# Side-chain substitutions in a minibinder against a CopG domain protein

A lone phenylalanine is the only aromatic residue in this site on the ribbon-helix-helix protein CopG domain-containing protein. It belongs to a mostly helical surface rich in leucine and methionine, with charged residues along the edges.

Target sequence: MPLLSEDQLAAEAEKRGTYRLVGVTTKLSPREVADIERLAKRRGQQRGELIRRLILDELSRDGGEPTASAELSEIVGLRLMLMNVLKPLAAGQKLTPEVFDGIMTEVKKRKKSVAIEARLEAERA

Starting minibinder, 65 residues: SPSKEELKAIYIRELPFLLHTVKIFDSEEQRERMLRFLADSMVRAFGGEVTYEQAYAYADRVMAQ

Predicted complex (target, then binder):
Amino acid sequence: MPLLSEDQLAAEAEKRGTYRLVGVTTKLSPREVADIERLAKRRGQQRGELIRRLILDELSRDGGEPTASAELSEIVGLRLMLMNVLKPLAAGQKLTPEVFDGIMTEVKKRKKSVAIEARLEAERA
Amino acid sequence: SPSKEELKAIYIRELPFLLHTVKIFDSEEQRERMLRFLADSMVRAFGGEVTYEQAYAYADRVMAQ
């Protein structure tokens, strides 16, 4: 018998919906498996986490979101990284490991959306 | 709109500017993280035309200049 309020029951149900409960199986060649293992090791990830992330990345692309080419997104990534590395130095501040990690995270997070906006702006011009 | 080839040319032209900023850091770890960031970026920008190992070697060579 639940001791939780109706709102708490809804929150627990939503939380359980995000759990990784279902296995999905496919067969790969030994070479494909070896390549996946090599990639996972390079990125410091377990194989299962790498596979899941790749699937989620592909699903995000398939969701019909506005897009920018990989080329444009990576150009924007270079520019964002450069600007954010130079800002603290121009202000006479050191680029601490914590600030550097934050910059890398923010650039990886933002480069695609900024590229999409740049593409849309160019199309309006 | 720029073609795919034009965008790749822009990318290659701008890559060294970022790589050379790494030289002002004292931390070998930060330099290595930047190299990995750029190698992954290059693989994404050039798709199947380059491997990660090729991209890393290229970025490392540019840093040596």
């Amino acid at each position: 018998m639940p001791l939780l309020s109706e709102d708490q029951l809804a929150a627990e149900a939503e939380k359980r919906g995000t759990y990784r409960l279902v296995g999905v199986t496919t067969k790969l060649s030994p070479r494909e498996v070896a390549d996946i293992e090599r990639l996972a090791k390079r990125r410091g990830q377990q194989r299962g986490e790498l596979i899941r992330r790749l699937i989620l990345d592909e699903l995000s692309r398939d969701g019909g979101e506005p897009t920018a080419s990989a080329e444009l997104s990576e150009i924007v990534g270079l520019r964002l990284m450069l600007m954010n590395v130079l800002k603290p130095l121009a202000a006479g501040q050191k680029l601490t490991p914590e600030v550097f990690d934050g910059i890398m995270t923010e650039v990886k997070k933002r480069k695609k959306s900024v590229a999409i906006e740049a593409r849309l702006e160019a199309e309006r011009a | 709109s720029p073609s795919k080839e034009e965008l790749k040319a822009i990318y290659i032209r701008e890559l060294p500017f970022l790589l050379h900023t790494v030289k002002i850091f004292d931390s070998e770890e930060q330099r290595e993280r930047m190299l990995r960031f750029l190698a992954d970026s290059m693989v994404r920008a050039f798709g199947g035309e380059v491997t990660y190992e090729q991209a890393y070697a290229y970025a490392d060579r540019v840093m040596a200049q």

All structures and changes in binding described here were computed, and none was confirmed by measurement.

In the starting model, binder helix 1 ran along the target from Glu71 to Leu89, while helix 2 reached from target Phe100 back to Glu74. Each variant made substitutions in the reference, the best binder up to that point, and was compared with it.

## 1. Arg33Lys

As a result of Arg33Lys, predicted affinity increased. On helix 2, both residues lay against target Phe100 and Met104 and formed a salt bridge with Asp101. Lysine suits that mixed patch, with its carbon chain and charged tip, but the contacts did not explain its advantage over arginine. This variant became the reference.

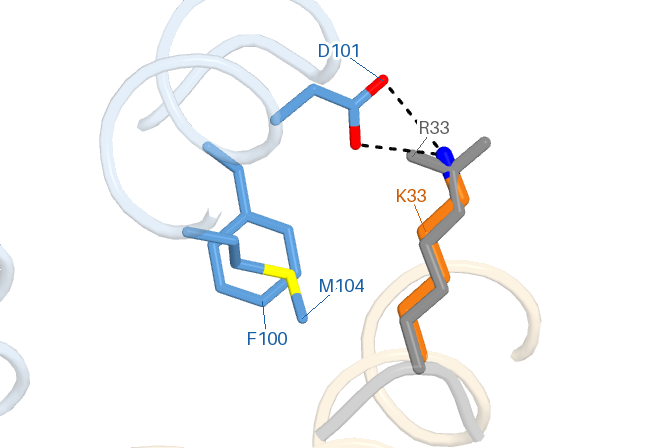
Arg33Lys beside target Phe100, Asp101 and Met104, with the old side chain in gray, the new one in orange and target residues in blue. Throughout, dashed lines are the polar contacts of just the one model drawn; the discussion ignores those that don't recur across predictions.

## 2. Ile10Phe

When Ile10Phe was introduced, the modelled complex was far weaker. Both side chains reached from helix 1 to target Ile75. The rigid ring may have fitted less comfortably than the smaller, branched isoleucine, although no lost contact pointed to a cause. Ile10 stayed.

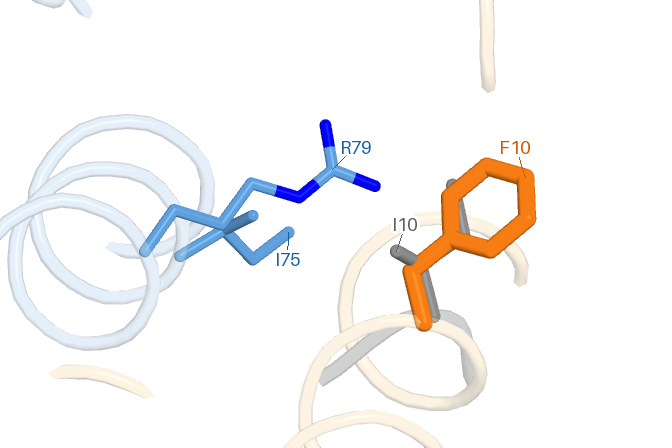
Ile10Phe with target Ile75 and Arg79.

## 3. Tyr11Glu

Tyr11Glu was predicted to come out far behind the reference. The tyrosine on helix 1 had covered target Glu74, Ile75 and Leu78, whereas the variant could not be placed reliably. Removing a broad ring and bringing negative charge near Glu74 were both plausible costs. Tyr11 was retained.

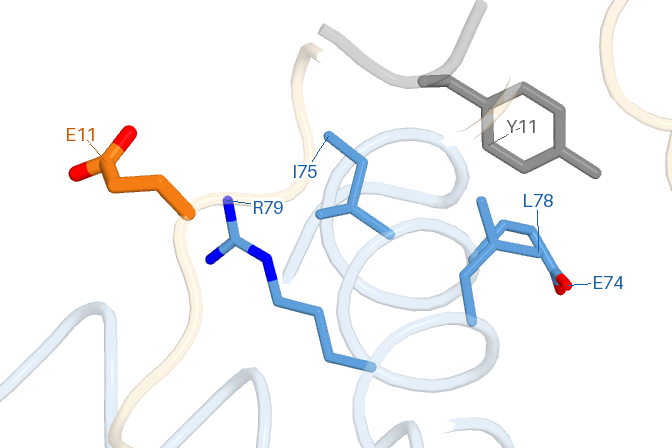
Tyr11Glu laid onto the earlier design's pose, with target Glu74, Ile75, Leu78 and Arg79.

## 4. Ile24Asp + Asp60Glu

With Ile24Asp + Asp60Glu, computed affinity rose. Residue 24, near the end of helix 1, touched target Leu89 before and after, and residue 60 on helix 3 had no lasting target contact in either form. Binder Phe25 gained contact with target Val85, while binder Leu15 lost its contact with target Leu78. Neither substitution could be credited alone, and both entered the reference.

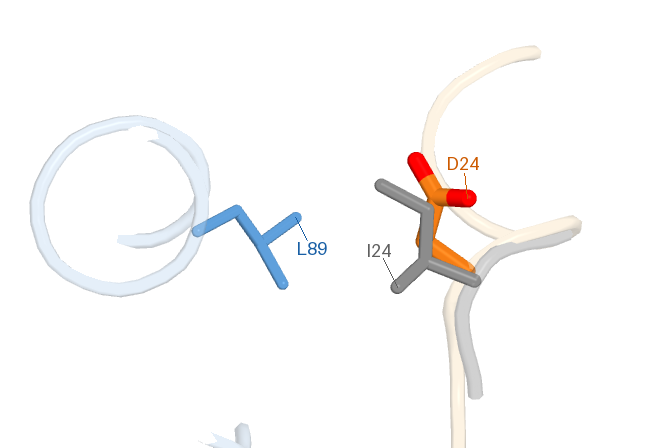
Ile24Asp next to target Leu89.

## 5. Gln30Asp

Once Gln30Asp was introduced, the predicted complex was much weaker. The glutamine on helix 2 had hydrogen-bonded to the backbone of target Leu95 and Thr96. Aspartate, shorter and lacking a hydrogen-bond donor, instead met target Pro97 and Phe100, close to the negative Asp101. Lost bonds and repulsion probably both contributed, and helix 1 also shed contacts with target Glu71 and Glu74. Gln30 stayed.

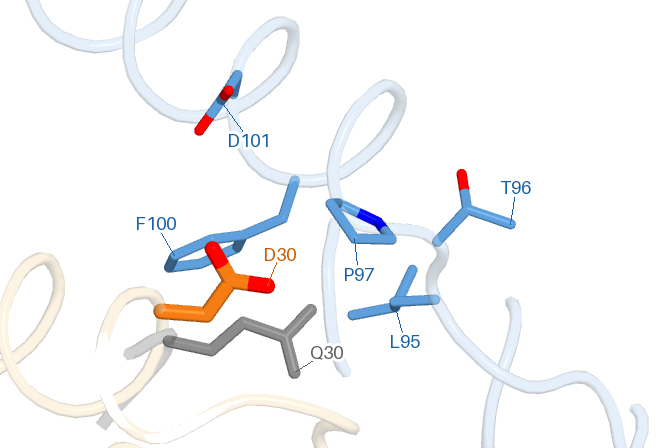
Gln30Asp among target Leu95, Thr96, Pro97, Phe100 and Asp101.

## 6. Asp24Glu

Asp24Glu was expected to come out about level with the reference. Both acidic side chains rested against target Leu89, suggesting that the end of helix 1 had room for an extra methylene but no use for it. Asp24 was kept.

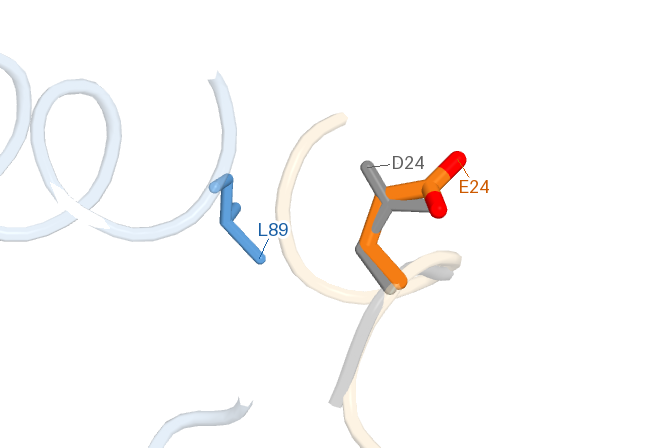
Asp24Glu beside target Leu89.

## 7. Glu14Ala

As a result of Glu14Ala, predicted affinity fell sharply. The glutamate on helix 1 had formed a salt bridge with target Arg79, which alanine cannot do, and the variant's position on the target became uncertain. The charge pair probably helped hold the helix in register. Glu14 remained.

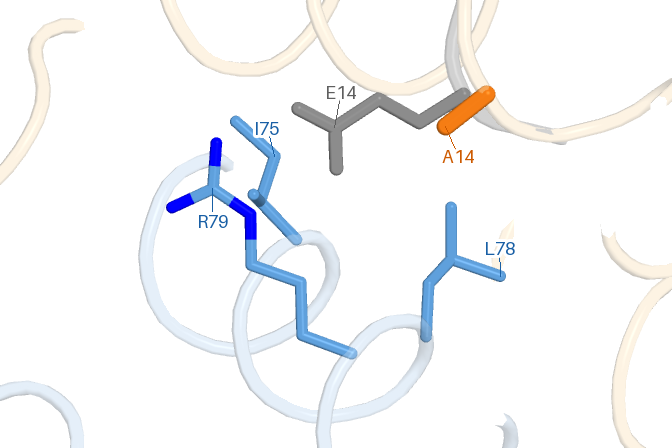
Glu14Ala laid onto the earlier design's pose, with target Ile75, Leu78 and Arg79.

## 8. Asp26Leu

When Asp26Leu was introduced, the modelled complex was tighter. This loop residue exchanged a salt bridge with target Lys94 for nonpolar contact with target Phe100. Binder Phe17 and Thr21 now reached target Leu82, and binder Val22 reached target Val85, while binder Phe25 left target Val85, Leu95 and Phe100. Covering the aromatic ring may have been worth more than the charge pair, though the rearranged packing could also have contributed. This variant became the reference.

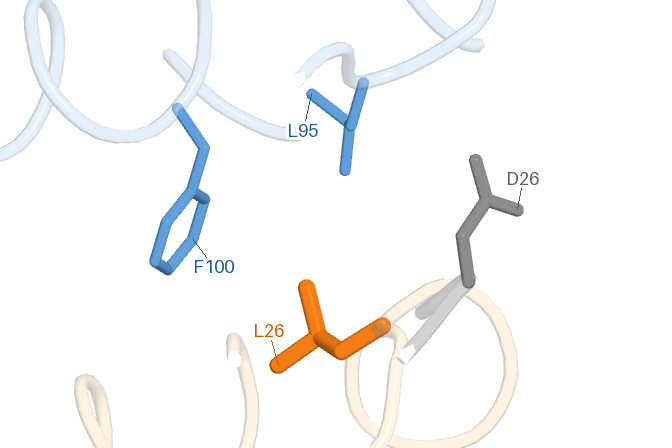
Asp26Leu with target Leu95 and Phe100, the old binder laid onto the new pose.

## 9. Glu14Asp + Ala45Glu

Glu14Asp + Ala45Glu was predicted to fall far behind the reference. No dependable binding geometry emerged. The shorter aspartate may have struggled to reach target Arg79, and glutamate on helix 2 put an acid where alanine had touched target Glu74. Either could account for the loss, and neither was kept.

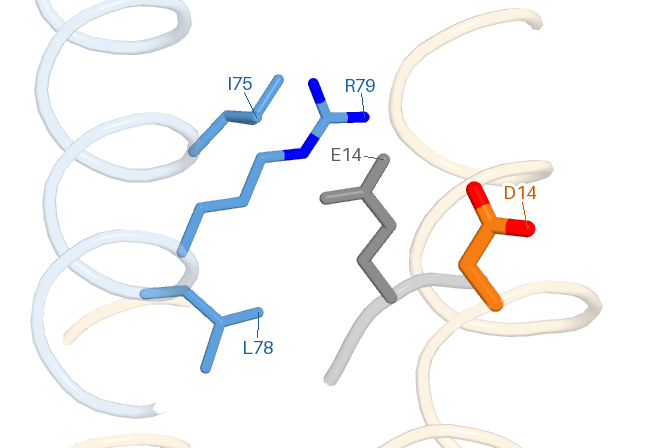
Glu14Asp with target Ile75, Leu78 and Arg79.

## 10. Leu18Trp + Lys33Tyr

Following Leu18Trp + Lys33Tyr, computed affinity dropped steeply. On helix 1, tryptophan kept leucine's contacts with target Met81 and Leu82 but traded packing against Leu78 for a hydrogen bond to its backbone. Tyrosine stayed against target Phe100 and Met104, giving up the Asp101 salt bridge and hydrogen-bonding to Lys108. Added bulk or lost charge may have outweighed the new bonds. The pair was dropped.

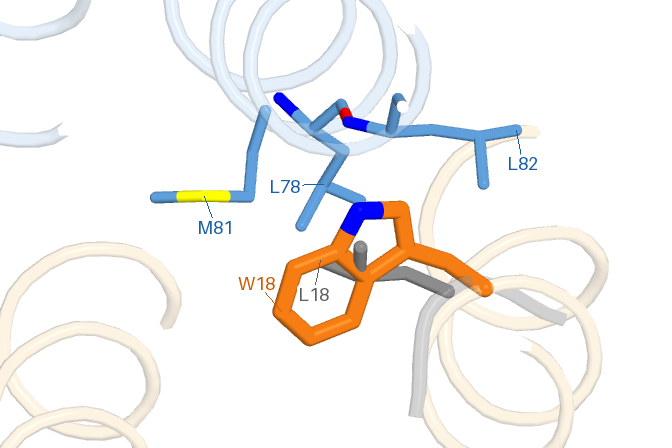
Leu18Trp with target Leu78, Met81 and Leu82, the old binder laid onto the new pose.

## 11. Val22Glu + Met34Leu

With Val22Glu + Met34Leu in place, the predicted complex was far weaker. Valine on helix 1 had met target Val85, and methionine on helix 2 had met target Met81 and Phe100. The variant's own contacts could not be established. Charge on a nonpolar patch was a likely penalty, but branched leucine might also have fitted worse than flexible methionine. The reference stood.

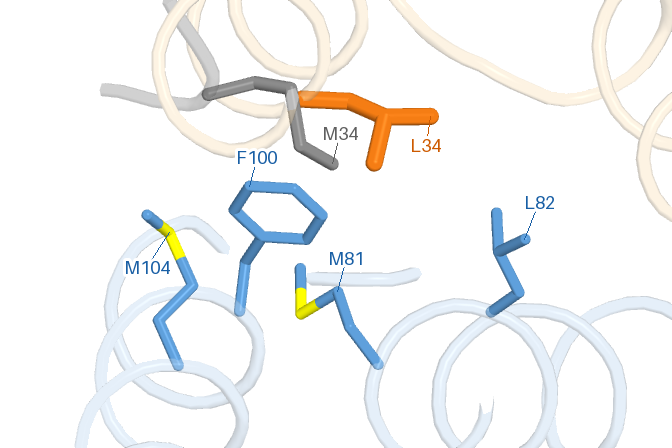
Met34Leu among target Met81, Leu82, Phe100 and Met104.

## 12. Tyr11Phe

Tyr11Phe came out roughly level with the reference in the predictions. Phenylalanine preserved the contacts with target Glu74, Ile75 and Leu78. Set beside Tyr11Glu, this suggested that the ring mattered and the hydroxyl was dispensable. Tyr11 was carried forward.

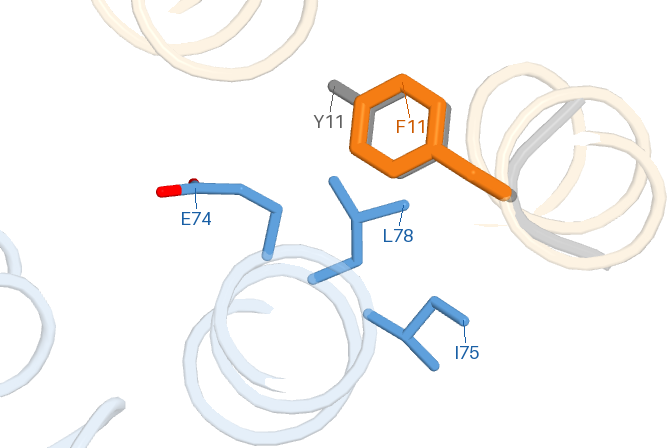
Tyr11Phe against target Glu74, Ile75 and Leu78.

## 13. Thr21Val

After Thr21Val, predicted affinity held. These similarly shaped residues both reached from helix 1 to target Leu82 and Leu86, so shape may have counted for more than polarity. Binder Arg44 also gained a salt bridge with target Glu74, without evident benefit. Thr21 stayed.

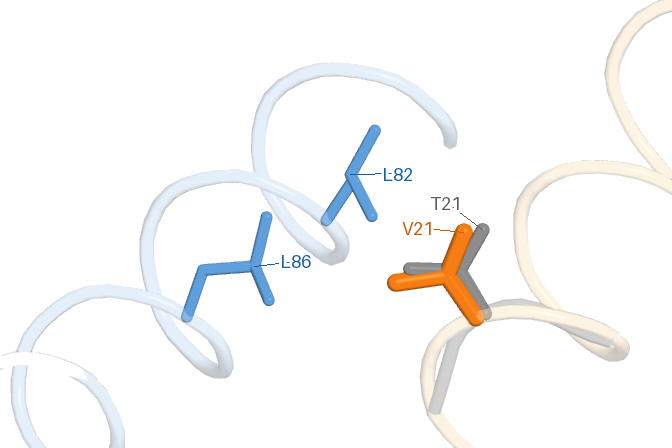
Thr21Val with target Leu82 and Leu86.

## 14. Arg44His

When Arg44His was introduced, the modelled complex was about as tight as before. Arginine on helix 2 had lain against target Glu74, near the like charge of Lys111. Histidine avoided that pairing, touched target Ala70 and Glu74, and hydrogen-bonded to the latter. These apparently favorable changes brought no clear gain, and Arg44 remained.

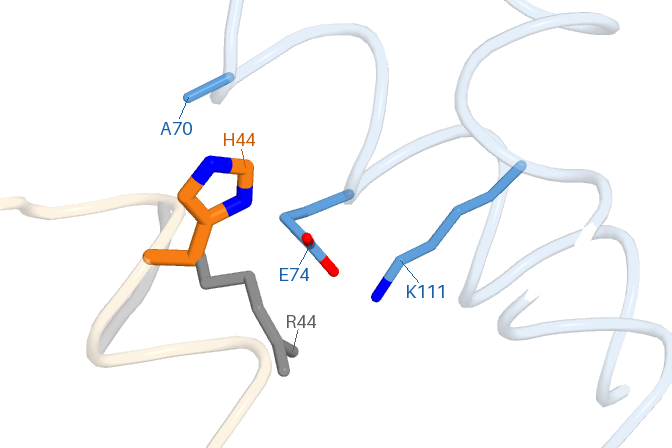
Arg44His near target Ala70, Glu74 and Lys111.

## 15. Ser41Phe + Arg44Asn

Ser41Phe + Arg44Asn was expected to trail the reference by a wide margin. Both original helix 2 residues had contacted target Glu74, serine through a hydrogen bond, and the variant found no convincing placement. Since position 44 had tolerated histidine, the bulky phenylalanine was the likelier cause, although it was not tried alone. Neither was adopted.

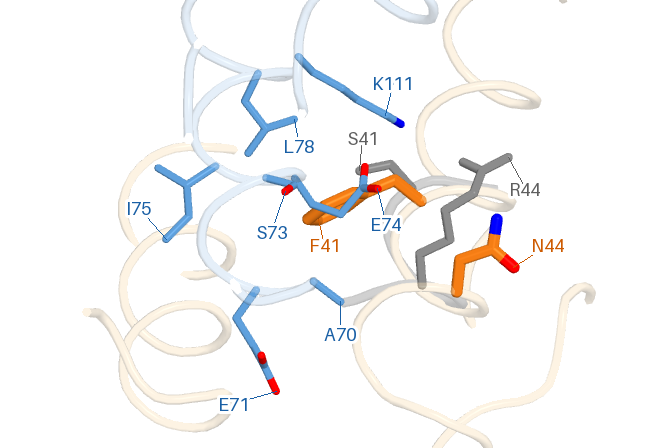
Ser41Phe + Arg44Asn laid onto the earlier design's pose, with target residues including Ala70, Glu74, Leu78 and Lys111.

## 16. Leu18Ala

With Leu18Ala, computed affinity was essentially unchanged. Alanine only grazed target Leu78, Met81 and Leu82, where leucine had packed. Binder Leu7, Leu15 and Val22 picked up contacts with target Leu72, Leu78 and Met81, respectively, which may have compensated. Leu18 thus seemed less essential than its contacts implied, though it stayed in the reference.

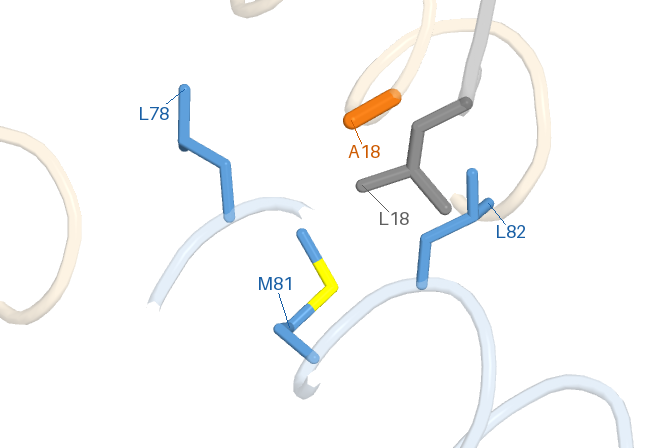
Leu18Ala facing target Leu78, Met81 and Leu82.

## 17. Leu38Tyr

When Leu38Tyr was introduced, the predicted complex was much weaker. Leucine on helix 2 had only brushed target Leu78, while tyrosine lay against it. Binder Tyr11 and Leu15 gained contacts, but binder Lys8, Phe17 and Leu18 lost theirs with target Glu71, Leu82 and Leu78, respectively. The larger ring may have shifted helix 1. Leu38 was retained.

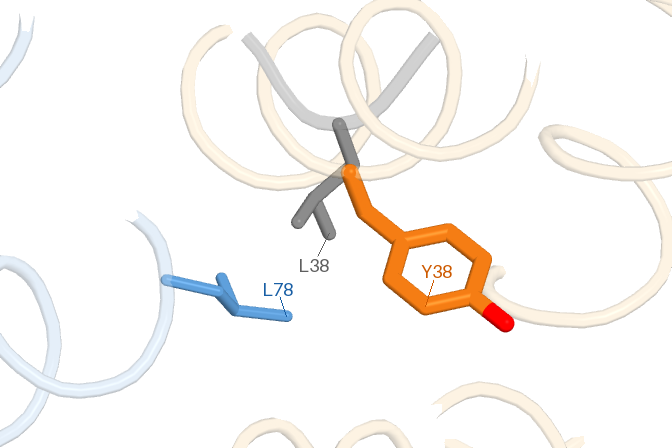
Leu38Tyr beside target Leu78.

## 18. Tyr11Asn

Tyr11Asn was predicted to finish far behind the reference. Asparagine lost the ring's contacts with target Glu74, Ile75 and Leu78 and scarcely reached Arg79. Farther along helix 1, binder Phe17, Leu18 and Thr21 also lost contacts. Because a neutral replacement fared poorly too, the missing ring offered a common explanation for this variant and Tyr11Glu. Tyr11 stayed.

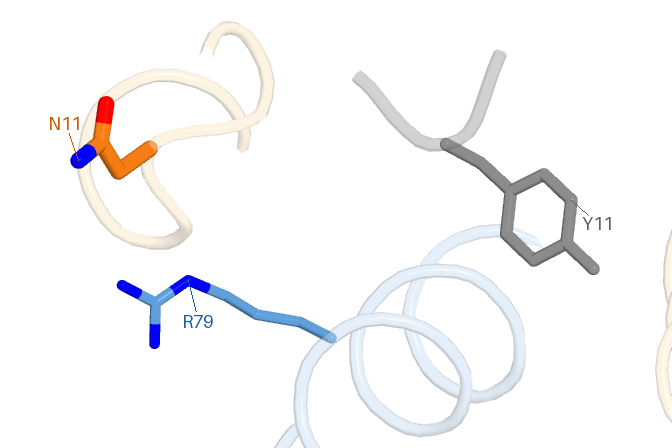
Tyr11Asn with target Arg79, the old binder laid onto the new pose.

## 19. Leu15Trp + Met34Trp

As a result of Leu15Trp + Met34Trp, predicted affinity decreased greatly. Trp15 on helix 1 made fuller contact with target Leu78 than leucine had, and binder Trp34 kept methionine's partners, target Met81 and Phe100. Binder Lys33, however, lost contact with that phenylalanine. Crowding by either indole was plausible, and neither was kept.

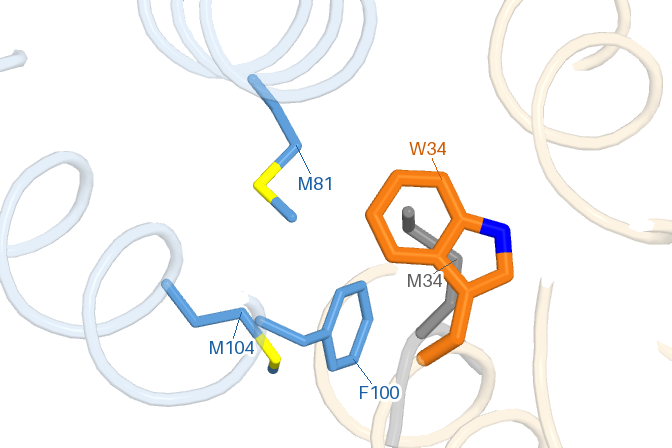
Met34Trp with target Met81, Phe100 and Met104.

## The resulting design and what the target wants

The best design carried Ile24Asp + Asp26Leu + Arg33Lys + Asp60Glu. It had a confidently modelled interface and was predicted to bind far better than the start.

Final sequence: SPSKEELKAIYIRELPFLLHTVKDFLSEEQREKMLRFLADSMVRAFGGEVTYEQAYAYAERVMAQ

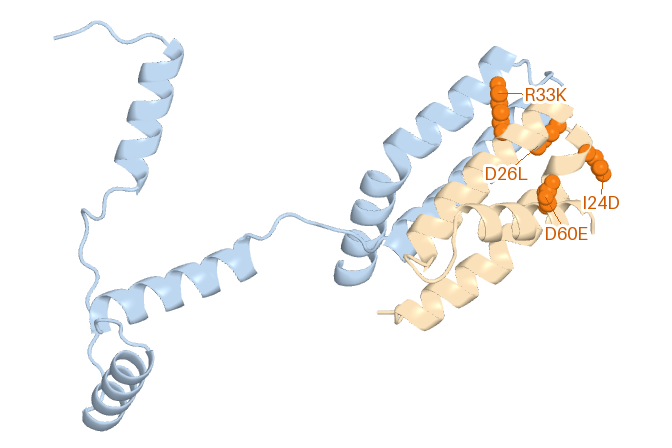
The whole final complex, with the target in pale blue, the binder in pale orange and the side chains that differ from the start as orange spheres.

On binder helix 1, the predictions favored an aromatic ring at position 11 over target Ile75 and Leu78, and glutamate at 14 opposite target Arg79. Around target Phe100, they favored leucine at loop position 26, glutamine at 30 to bond with the target backbone, and lysine at 33 to pair with target Asp101. Binder Phe37 spanned target Met81, Met104, Val107 and Lys108, but was never varied.

Evidence from paired substitutions was less direct. It was consistent with an acid at binder position 24, valine at 22, methionine at 34, and small residues at 41 and 45 facing target Glu74. There was latitude for alanine at 18, valine at 21 and histidine at 44.

The predictions argued against removing the ring at binder position 11 or the charge at 14, and against aspartate at 30 near target Asp101. They also disfavored extra aromatic bulk: every variant that replaced a nonaromatic residue with phenylalanine, tyrosine or tryptophan fared far worse, whether alone at 10 and 38 or within pairs at 15, 18, 33, 34 and 41.